The target is a DUF2845 domain-containing protein from Pseudomonadota.

Target sequence: MKKLLLALFFVSAVSHAETTRVLDTRNYIVRIVEHCSEGEVSCQKISYTGTSKSNGKSIKLKGVSKSRMCGDGVTPCQFLGYEFKNGNVKYNVREDGTLEVIDRKGRVLVSERGEWQ

Starting antibody Fv, with heavy (HC) and light (LC) chains each numbered sequentially: VH: DVQLQESGPSLVKPSQTLSLTCSVTGDSVATGLWSWIRKFPGNRLEYMGYVVEDISLIYNPSLKSRISITRDTSKNQYYLDLNSVTTEDTATYYCANFNFEYWGQGTLVTVSA VL: DIVLTQSPATLSVTPGNSVSLSCRASQSVDNDLHWYQQKSHESPRLLIKFANQLESGIPSRFSGSGSGTDFTLSINSVETEDFGMYFCQQRYSRNTTFGGGTKLEIK

Backbone model:
């Protein structure tokens, strides 16, 4: 007589965790959305929406988080912010609250310190 | 050819929530900044805040705890909810776009028992 | 908050004469100062943006000047349609504010 072992599966609900951050600068509202599954070590699926306060227009970009590594070269030590690209133009949203937009030649087109909301 | 139109109750009792709708034609509330302003008796204008990307931005400390500004992009509308009103909230309420070029006609809301 | 003080509170003028309306800010707003007209039972109408830029469709008899803390709206040769309230607005700070208004009325 074979005993049937009934395994109890504990089914945890897997939630899709999105973190929204808003940077409010003089001329822009920047919405950052981190599209990470619960349990991910770091989130590299980042959405940017920047809205100009002067003309109401928005752009949407995809990008990554940036961190400074510790002395072991593999452990993130300091979160620095986010980086996005719009063609050859680079958008940096720094953890200190600075929005920076840099063209292909390295010229700074926008540099504005704001407040995280 | 952008048009904004306020709608909602003209009379609200103290302690209730004042809820107003702004209907927009000729532009989309899905993009840009969409504002509420009010004018008190005696001609004092007060900026209330705006909504952008489903985020309510309220900078006036006296309003921040009582106010919510939201949108419904499927109806092309945005909303004002002002909680716990008193007679001091009696005013004409306007909706306006990001550069204040287009204003609604205004709606008078009286807060009275 | 940035306080905008408008003067005079009321200005009586005969049509055809020119007037100047004052707006003073409690701190610098650079050029981020805007002017509106509001007639009875109407919504505000944008006249001047960024201190001196005339809004499309506004008559050229309206002009703006100033920067920092002291701003002026000028109406050259006032017409009967110009009577009403005039407001200044700063958008320099996050919490935009309006002045108390100047009533322009017939003398």
């Amino acid at each position: 007589m074979k005993k049937l072992l009934l395994a109890l599966f504990f089914v945890s609900a897997v939630s899709h965790a999105e973190t929204t951050r808003v940077l409010d600068t003089r001329n822009y509202i920047v919405r950052i959305v981190e599209h990470c599954s619960e349990g991910e070590v770091s989130c590299q699926k980042i959405s940017y929406t920047g809205t100009s306060k002067s003309n109401g227009k928005s752009i949407k970009l995809k990008g990554v988080s940036k961190s400074r590594m510790c002395g072991d070269g593999v452990t993130p030590c300091q979160f620095l912010g986010y980086e996005f690209k719009n063609g050859n133009v680079k958008y940096n949203v720094r953890e200190d609250g600075t929005l920076e937009v840099i063209d292909r030649k390295g010229r700074v087109l926008v540099s504005e310190r704001g407040e995280w909301q | 050819d952008v048009q904004l139109q306020e709608s909602g109750p003209s009379l609200v009792k103290p302690s209730q929530t004042l809820s107003l709708t702004c209907s927009v034609t000729g532009d989309s509330v899905a993009t840009g900044l969409w504002s509420w302003i009010r004018k008190f008796p005696g001609n004092r204008l007060e900026y209330m805040g705006y909504v952008v990307e489903d985020i309510s931005l309220i900078y006036n400390p006296s309003l921040k705890s009582r106010i919510s500004i939201t949108r419904d992009t499927s109806k092309n509308q945005y909303y004002l909810d002002l909680n716990s009103v008193t007679t001091e909230d009696t005013a004409t309420y306007y909706c306006a776009n990001f550069n204040f070029e287009y204003w609604g006609q205004g709606t008078l809301v009286t807060v009275s028992a | 908050d940035i306080v905008l003080t408008q003067s005079p509170a009321t200005l009586s003028v005969t049509p055809g004469n020119s007037v100047s309306l004052s707006c003073r800010a409690s701190q610098s707003v650079d050029n981020d100062l805007h002017w509106y007209q509001q007639k009875s039972h109407e919504s505000p109408r944008l006249l001047i943006k960024f201190a001196n830029q005339l809004e499309s469709g506004i008559p050229s008899r309206f002009s703006g000047s100033g920067s920092g803390t002291d701003f002026t709206l000028s109406i050259n040769s006032v017409e009967t349609e110009d009577f009403g309230m005039y407001f200044c607005q700063q958008r320099y700070s996050r919490n935009t504010t309006f002045g108390g208004g100047t009533k322009l009325e017939i003398k």

Every structure and outcome here reflects how a prediction model sees the interface, and none comes from a laboratory measurement.

The first design carries HC T31S+E53M and is predicted to bind better than the starting antibody. HC Glu53 lay against target Thr49 and formed a salt bridge with Lys60. Methionine gives up that bridge, keeps the Thr49 contact and the hydrogen bond from its own backbone to target Arg31, and adds packing against Ile29 and Arg31. HC residue 31 only grazes target Gly56, whether threonine or serine. The wider nonpolar contact is the likelier explanation, although the substitutions are not tested separately. Both carry forward in the current lead.

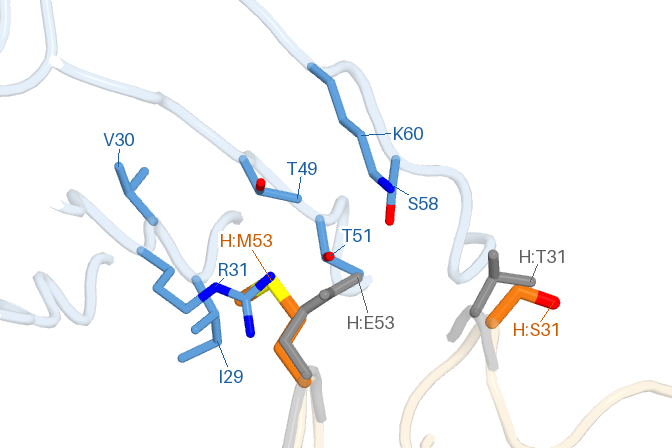
HC T31S+E53M near target Ile29, Arg31, Thr49 and Lys60, with old side chains gray, new ones orange and target residues blue. Here and below, any dashes link polar atoms that lie close in one sampled model; only those that persist from model to model count as bonds in the text.

HC G32W is predicted to bind far worse than the current lead. The glycine shares a backbone-to-backbone hydrogen bond with target Gly56, whereas the tryptophan design cannot be placed reliably on the target. Where two backbones approach so closely, there may be no room for a large ring system.

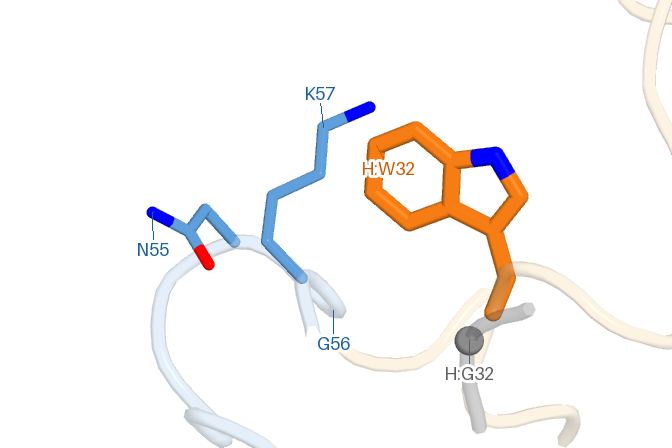
HC G32W beside target Asn55, Gly56 and Lys57.

With HC I55V+L57Y, the antibody is a much poorer predicted binder. In the current lead, HC Ile55 rests against target Val22 and Arg31, and HC Leu57 against target Gln117. The design shortens one side chain and enlarges the other, and it yields no dependable binding arrangement. Either substitution, or both, could be responsible.

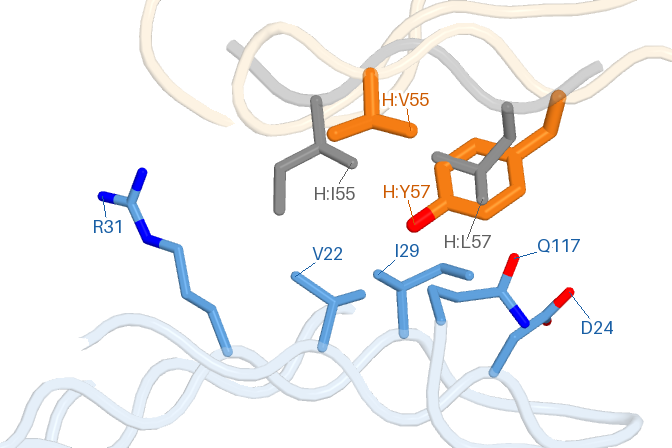
HC I55V+L57Y with target Val22, Asp24, Ile29, Arg31 and Gln117.

HC L57F alone is inferior by the score. The phenylalanine keeps leucine's contact with target Gln117 and also reaches Val22, Asp24 and Ile29. Elsewhere, however, HC Gly32 loses its hydrogen bond to target Gly56, HC Tyr50 leaves target Ile29, and HC Val52 leaves target Thr51. The ring seems to gain its contacts by shifting the rest of the interface, which is why a substitution should be judged beyond its immediate surroundings.

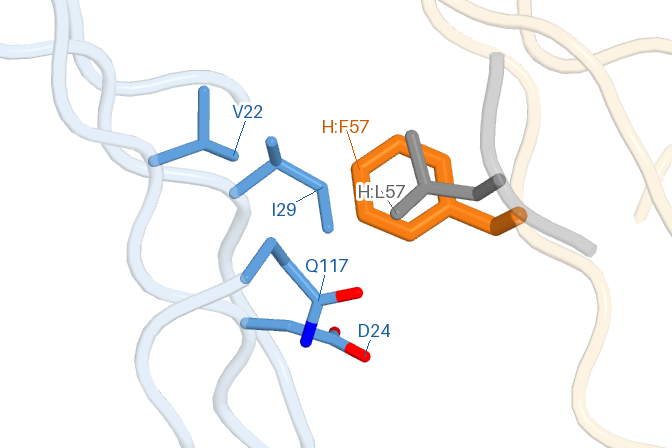
HC L57F among target Val22, Asp24, Ile29 and Gln117.

The next design, HC I55S, is predicted to bind far worse. Isoleucine offers a branched nonpolar surface to target Val22 and Arg31, and serine is too short and polar to supply much of that. The complex becomes too uncertain to read new contacts from, but this single substitution suggests that the isoleucine's packing matters.

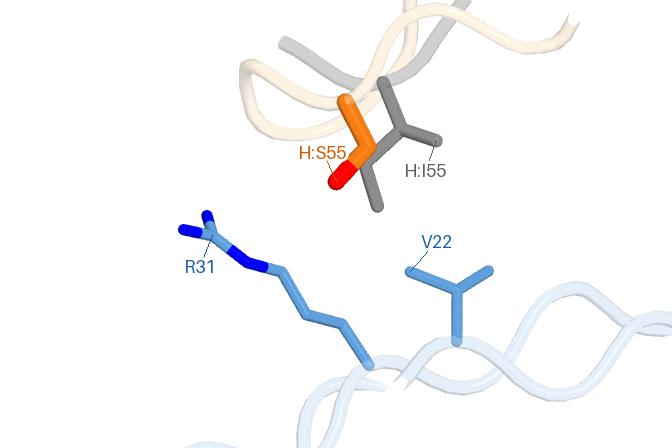
HC I55S next to target Val22 and Arg31.

HC V52H makes a much poorer predicted binder. The valine sits against target Ile29 and Thr51, and no trustworthy placement emerges with histidine. A larger, more polar ring probably fits badly in a spot that a compact aliphatic side chain fills.

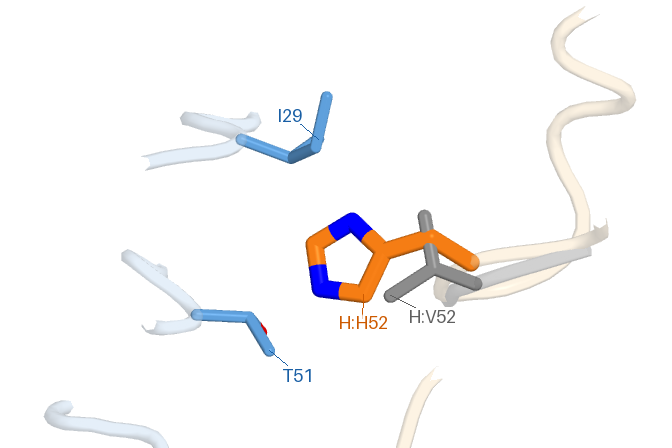
HC V52H, laid onto the earlier design's pose, with target Ile29 and Thr51.

By the score, HC G32N is about level with the current lead, so glycine stays. Asparagine only brushes target Asn55 and Gly56, without glycine's backbone hydrogen bond. Meanwhile HC Tyr59 gains packing and a hydrogen bond with target Gln117, and HC Asn99 bonds to the backbone of target Lys53. LC Tyr92 loses its hydrogen bond to target Arg26, and LC Arg94 its packing against target Asp24. These gains and losses may roughly cancel.

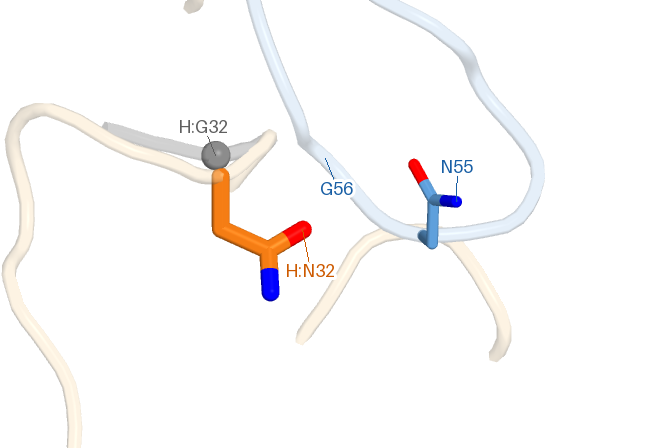
HC G32N alongside target Asn55 and Gly56.

A design with HC L33F is predicted to bind worse. Leucine contacts target Thr51 and Lys53, and phenylalanine extends this to Ile29, Ser52 and Gly56. At the same time, HC Tyr50 loses its contact with target Ile29. The new ring may crowd a surface that its neighbor already covers.

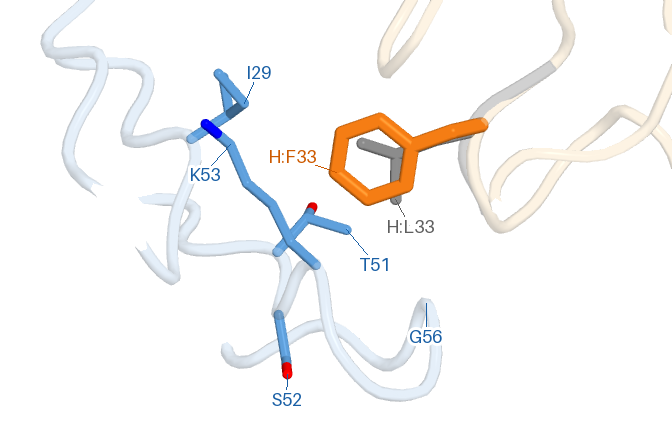
HC L33F with target Ile29, Thr51, Ser52, Lys53 and Gly56.

HC V52S+M53E is far inferior by the score. HC Val52 and Met53 together cover target Ile29, Arg31, Thr49 and Thr51, and making both polar leaves the binding geometry unresolved. The starting antibody did form a defined interface with HC Glu53, so suspicion falls on the serine, though this design does not isolate it.

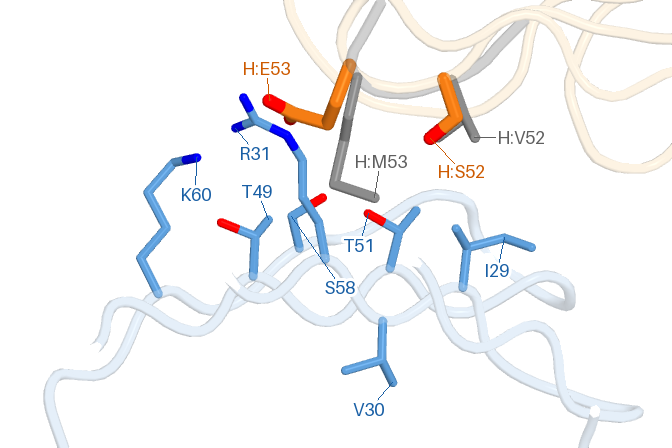
HC V52S+M53E near target Ile29, Arg31, Thr49, Thr51 and Lys60.

Substituting HC G32L gives a much poorer predicted binder. Glycine's backbone bond to target Gly56 gives way to a complex that cannot be modelled with confidence. Size alone is an incomplete explanation, since the tolerated asparagine is not much smaller than leucine. Glycine and asparagine both adopt backbone conformations that leucine and tryptophan disfavor, and this loop may need one of them.

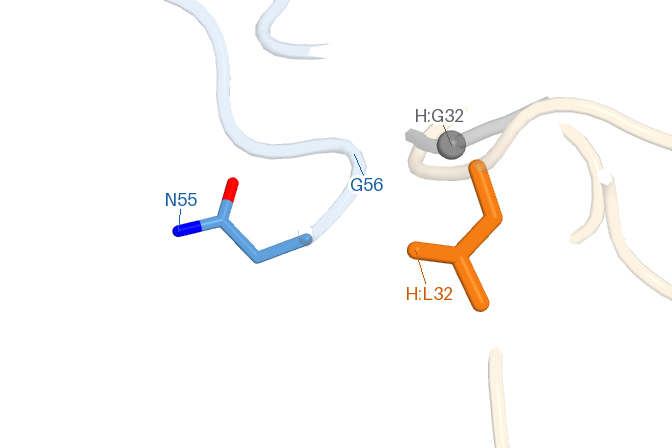
HC G32L beside target Asn55 and Gly56.

On the light chain, LC R94N is predicted to bind far worse. The arginine forms salt bridges with target Asp24 and Glu115 and a hydrogen bond to the Asp24 backbone. Shorter and uncharged, asparagine merely skims target Asp24 and Lys53. The heavy chain suffers too: HC Leu33 leaves target Thr51, HC Tyr50 leaves target Ile29, and HC Met53 loses its backbone bond to target Arg31. The arginine appears to help anchor the whole Fv.

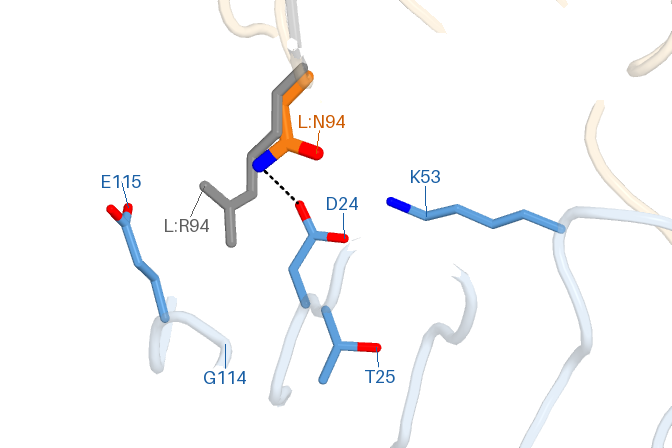
LC R94N with target Asp24, Thr25, Lys53 and Glu115.

LC D32N is inferior to the current lead by the score. The aspartate forms a salt bridge with target Arg26, while asparagine makes no lasting contact. HC Leu33 also loses target Thr51, and HC Phe98 moves from target Lys53 to Ser54 and Asn55. Because aspartate and asparagine have nearly the same shape, the missing charge is the probable cause.

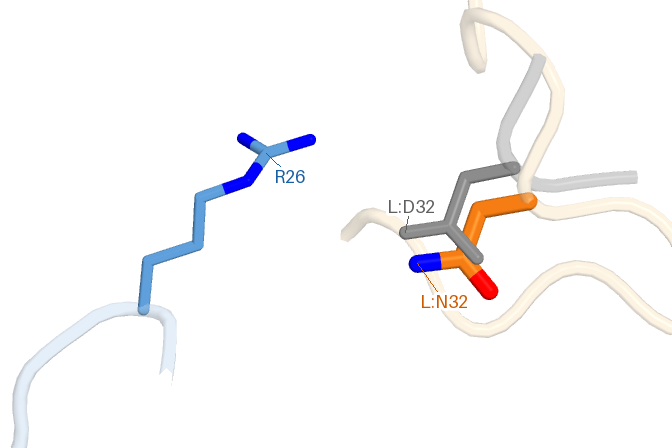
LC D32N and target Arg26.

The pair HC G32L+M53L is a far poorer predicted binder. It alters the glycine bonded to target Gly56 and the methionine lying across Ile29, Arg31 and Thr49, and no reliable new contacts can be assigned. HC G32L was already very damaging alone, so this design says little about leucine at HC position 53.

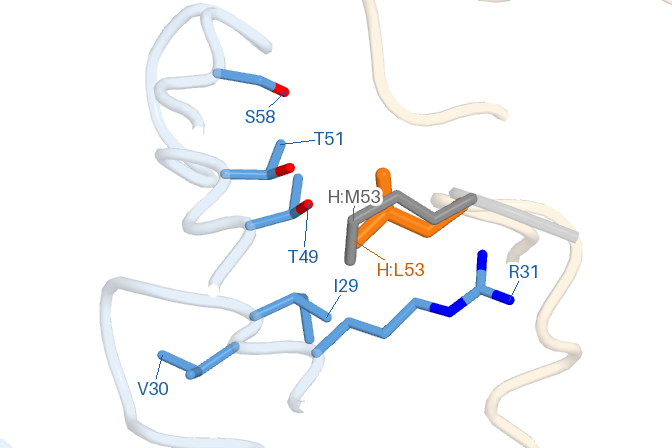
HC M53L near target Ile29, Arg31, Thr49 and Thr51.

Combining HC L33F+L57V produces a design predicted to bind worse. The phenylalanine again spreads from target Thr51 and Lys53 onto Ile29, Ser52 and Gly56. The valine lacks leucine's contact with target Gln117 and only grazes Asp24 and Ile29, while HC Gly32 loses its bond to target Gly56. Shrinking one side chain evidently does not make up for enlarging the other.

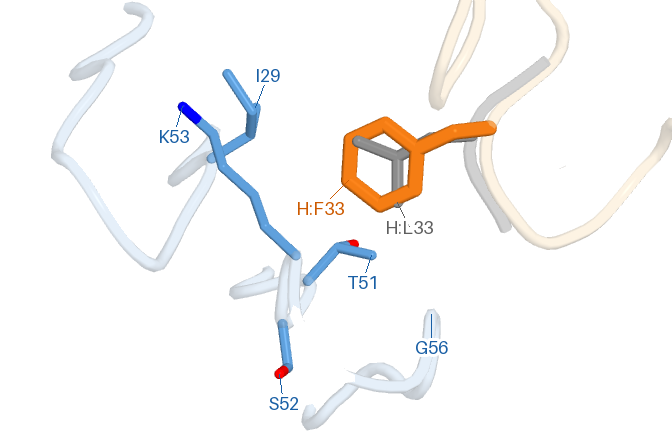
HC L33F among target Ile29, Thr51, Ser52, Lys53 and Gly56.

LC Y92H is predicted to bind about as well as the current lead and is not carried forward. Histidine loses tyrosine's packing against target Arg26 but retains the hydrogen bond from its backbone to that residue. The tyrosine ring's contact therefore seems to contribute little.

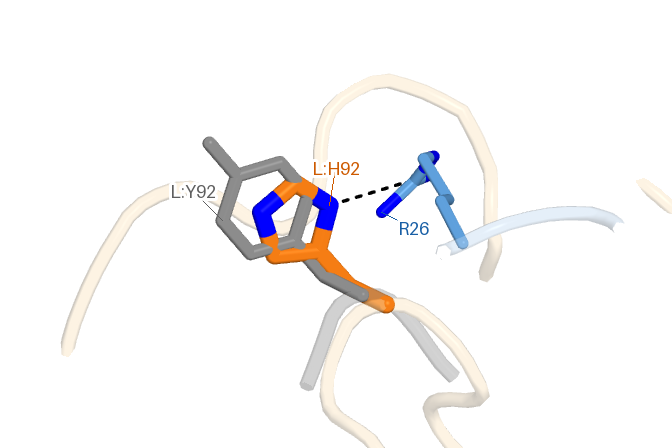
LC Y92H next to target Arg26.

HC F100L is superior by the score, and this design becomes the current lead. Neither phenylalanine nor leucine has a steady contact with the target, so direct contacts do not explain the result. Elsewhere, HC Asn99 gains a hydrogen bond to the backbone of target Lys53, and HC Tyr59 trades packing against target Asp24 for packing and a hydrogen bond with Gln117. LC Tyr92 loses its bond to target Arg26. The smaller residue may let CDR-H3 settle differently, although the same gains accompanied HC G32N without any benefit.

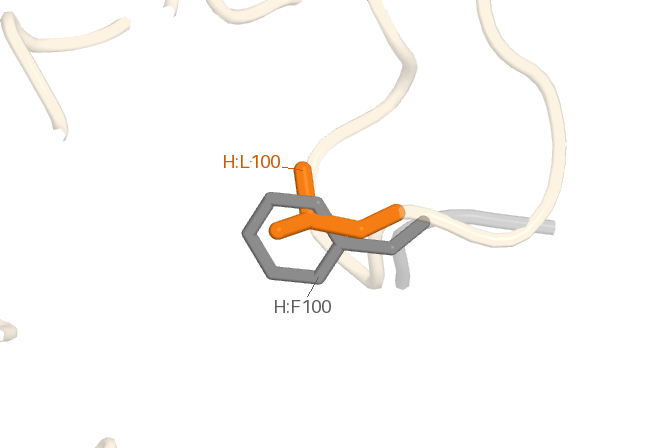
HC F100L, with no target residue close enough to be drawn.

Made on this new lead, HC V52Y+N99D is predicted to bind far worse. HC Val52 fits against target Ile29 and Thr51, and HC Asn99 bonds to the backbone of target Lys53 and Ser54. The new design has no convincing placement. Tyrosine may be too bulky, and aspartate lacks the amide with which asparagine can donate hydrogen bonds, but their effects cannot be separated. Neither substitution is kept.

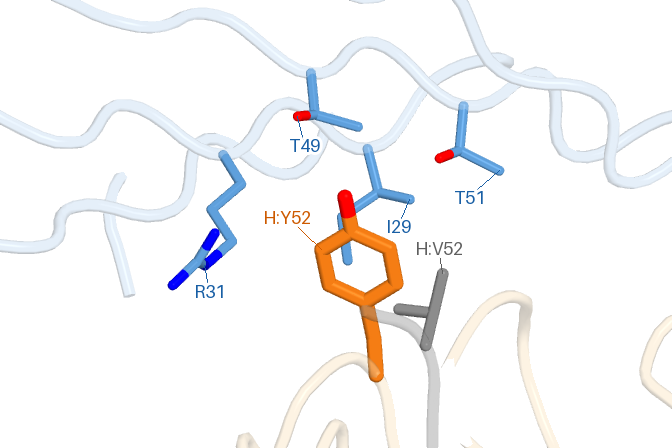
HC V52Y with target Ile29, Arg31, Thr49 and Thr51.

The best design overall carries HC T31S+E53M+F100L. It is predicted to bind far better than the starting antibody, with moderate confidence in the modelled interface.

Final sequence: VH: DVQLQESGPSLVKPSQTLSLTCSVTGDSVASGLWSWIRKFPGNRLEYMGYVVMDISLIYNPSLKSRISITRDTSKNQYYLDLNSVTTEDTATYYCANFNLEYWGQGTLVTVSA VL: DIVLTQSPATLSVTPGNSVSLSCRASQSVDNDLHWYQQKSHESPRLLIKFANQLESGIPSRFSGSGSGTDFTLSINSVETEDFGMYFCQQRYSRNTTFGGGTKLEIK

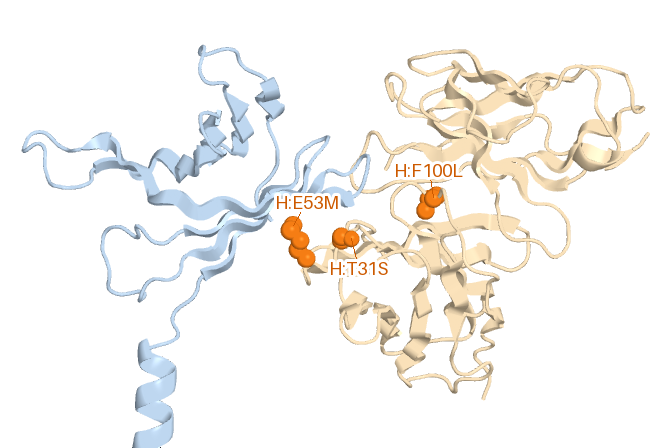
The whole final complex, with the target pale blue, the binder pale orange and the side chains of HC T31S+E53M+F100L as orange spheres.

The predictions favor a binder that covers the target's strand residues Val22, Ile29, Arg31, Thr49 and Thr51 with moderately sized nonpolar side chains. HC Leu33, Val52, Met53 and Ile55 do this alongside HC Tyr50, while HC Leu57 meets target Gln117. Polar anchors surround that patch. LC Arg94 supplies a long, positive side chain for target Asp24 and Glu115, HC Tyr59 hydrogen-bonds to target Asp24 and Gln117, and HC Asn99 engages the target backbone at Lys53 and Ser54. Leucine is preferred to phenylalanine at HC position 100, apparently through an indirect effect. Aspartate at LC position 32 and glycine or asparagine at HC position 32 were favored in the earlier lead, although neither position is among the final design's main contacts.

The predictions argue against new aromatic rings at HC positions 33, 52 and 57, bulky nonpolar residues at HC position 32, small polar residues in place of HC Ile55 and probably Val52, and removing either of the two light-chain charges. On this surface, a side chain that fits without disturbing its neighbors tends to fare better than a larger one that touches more of the target.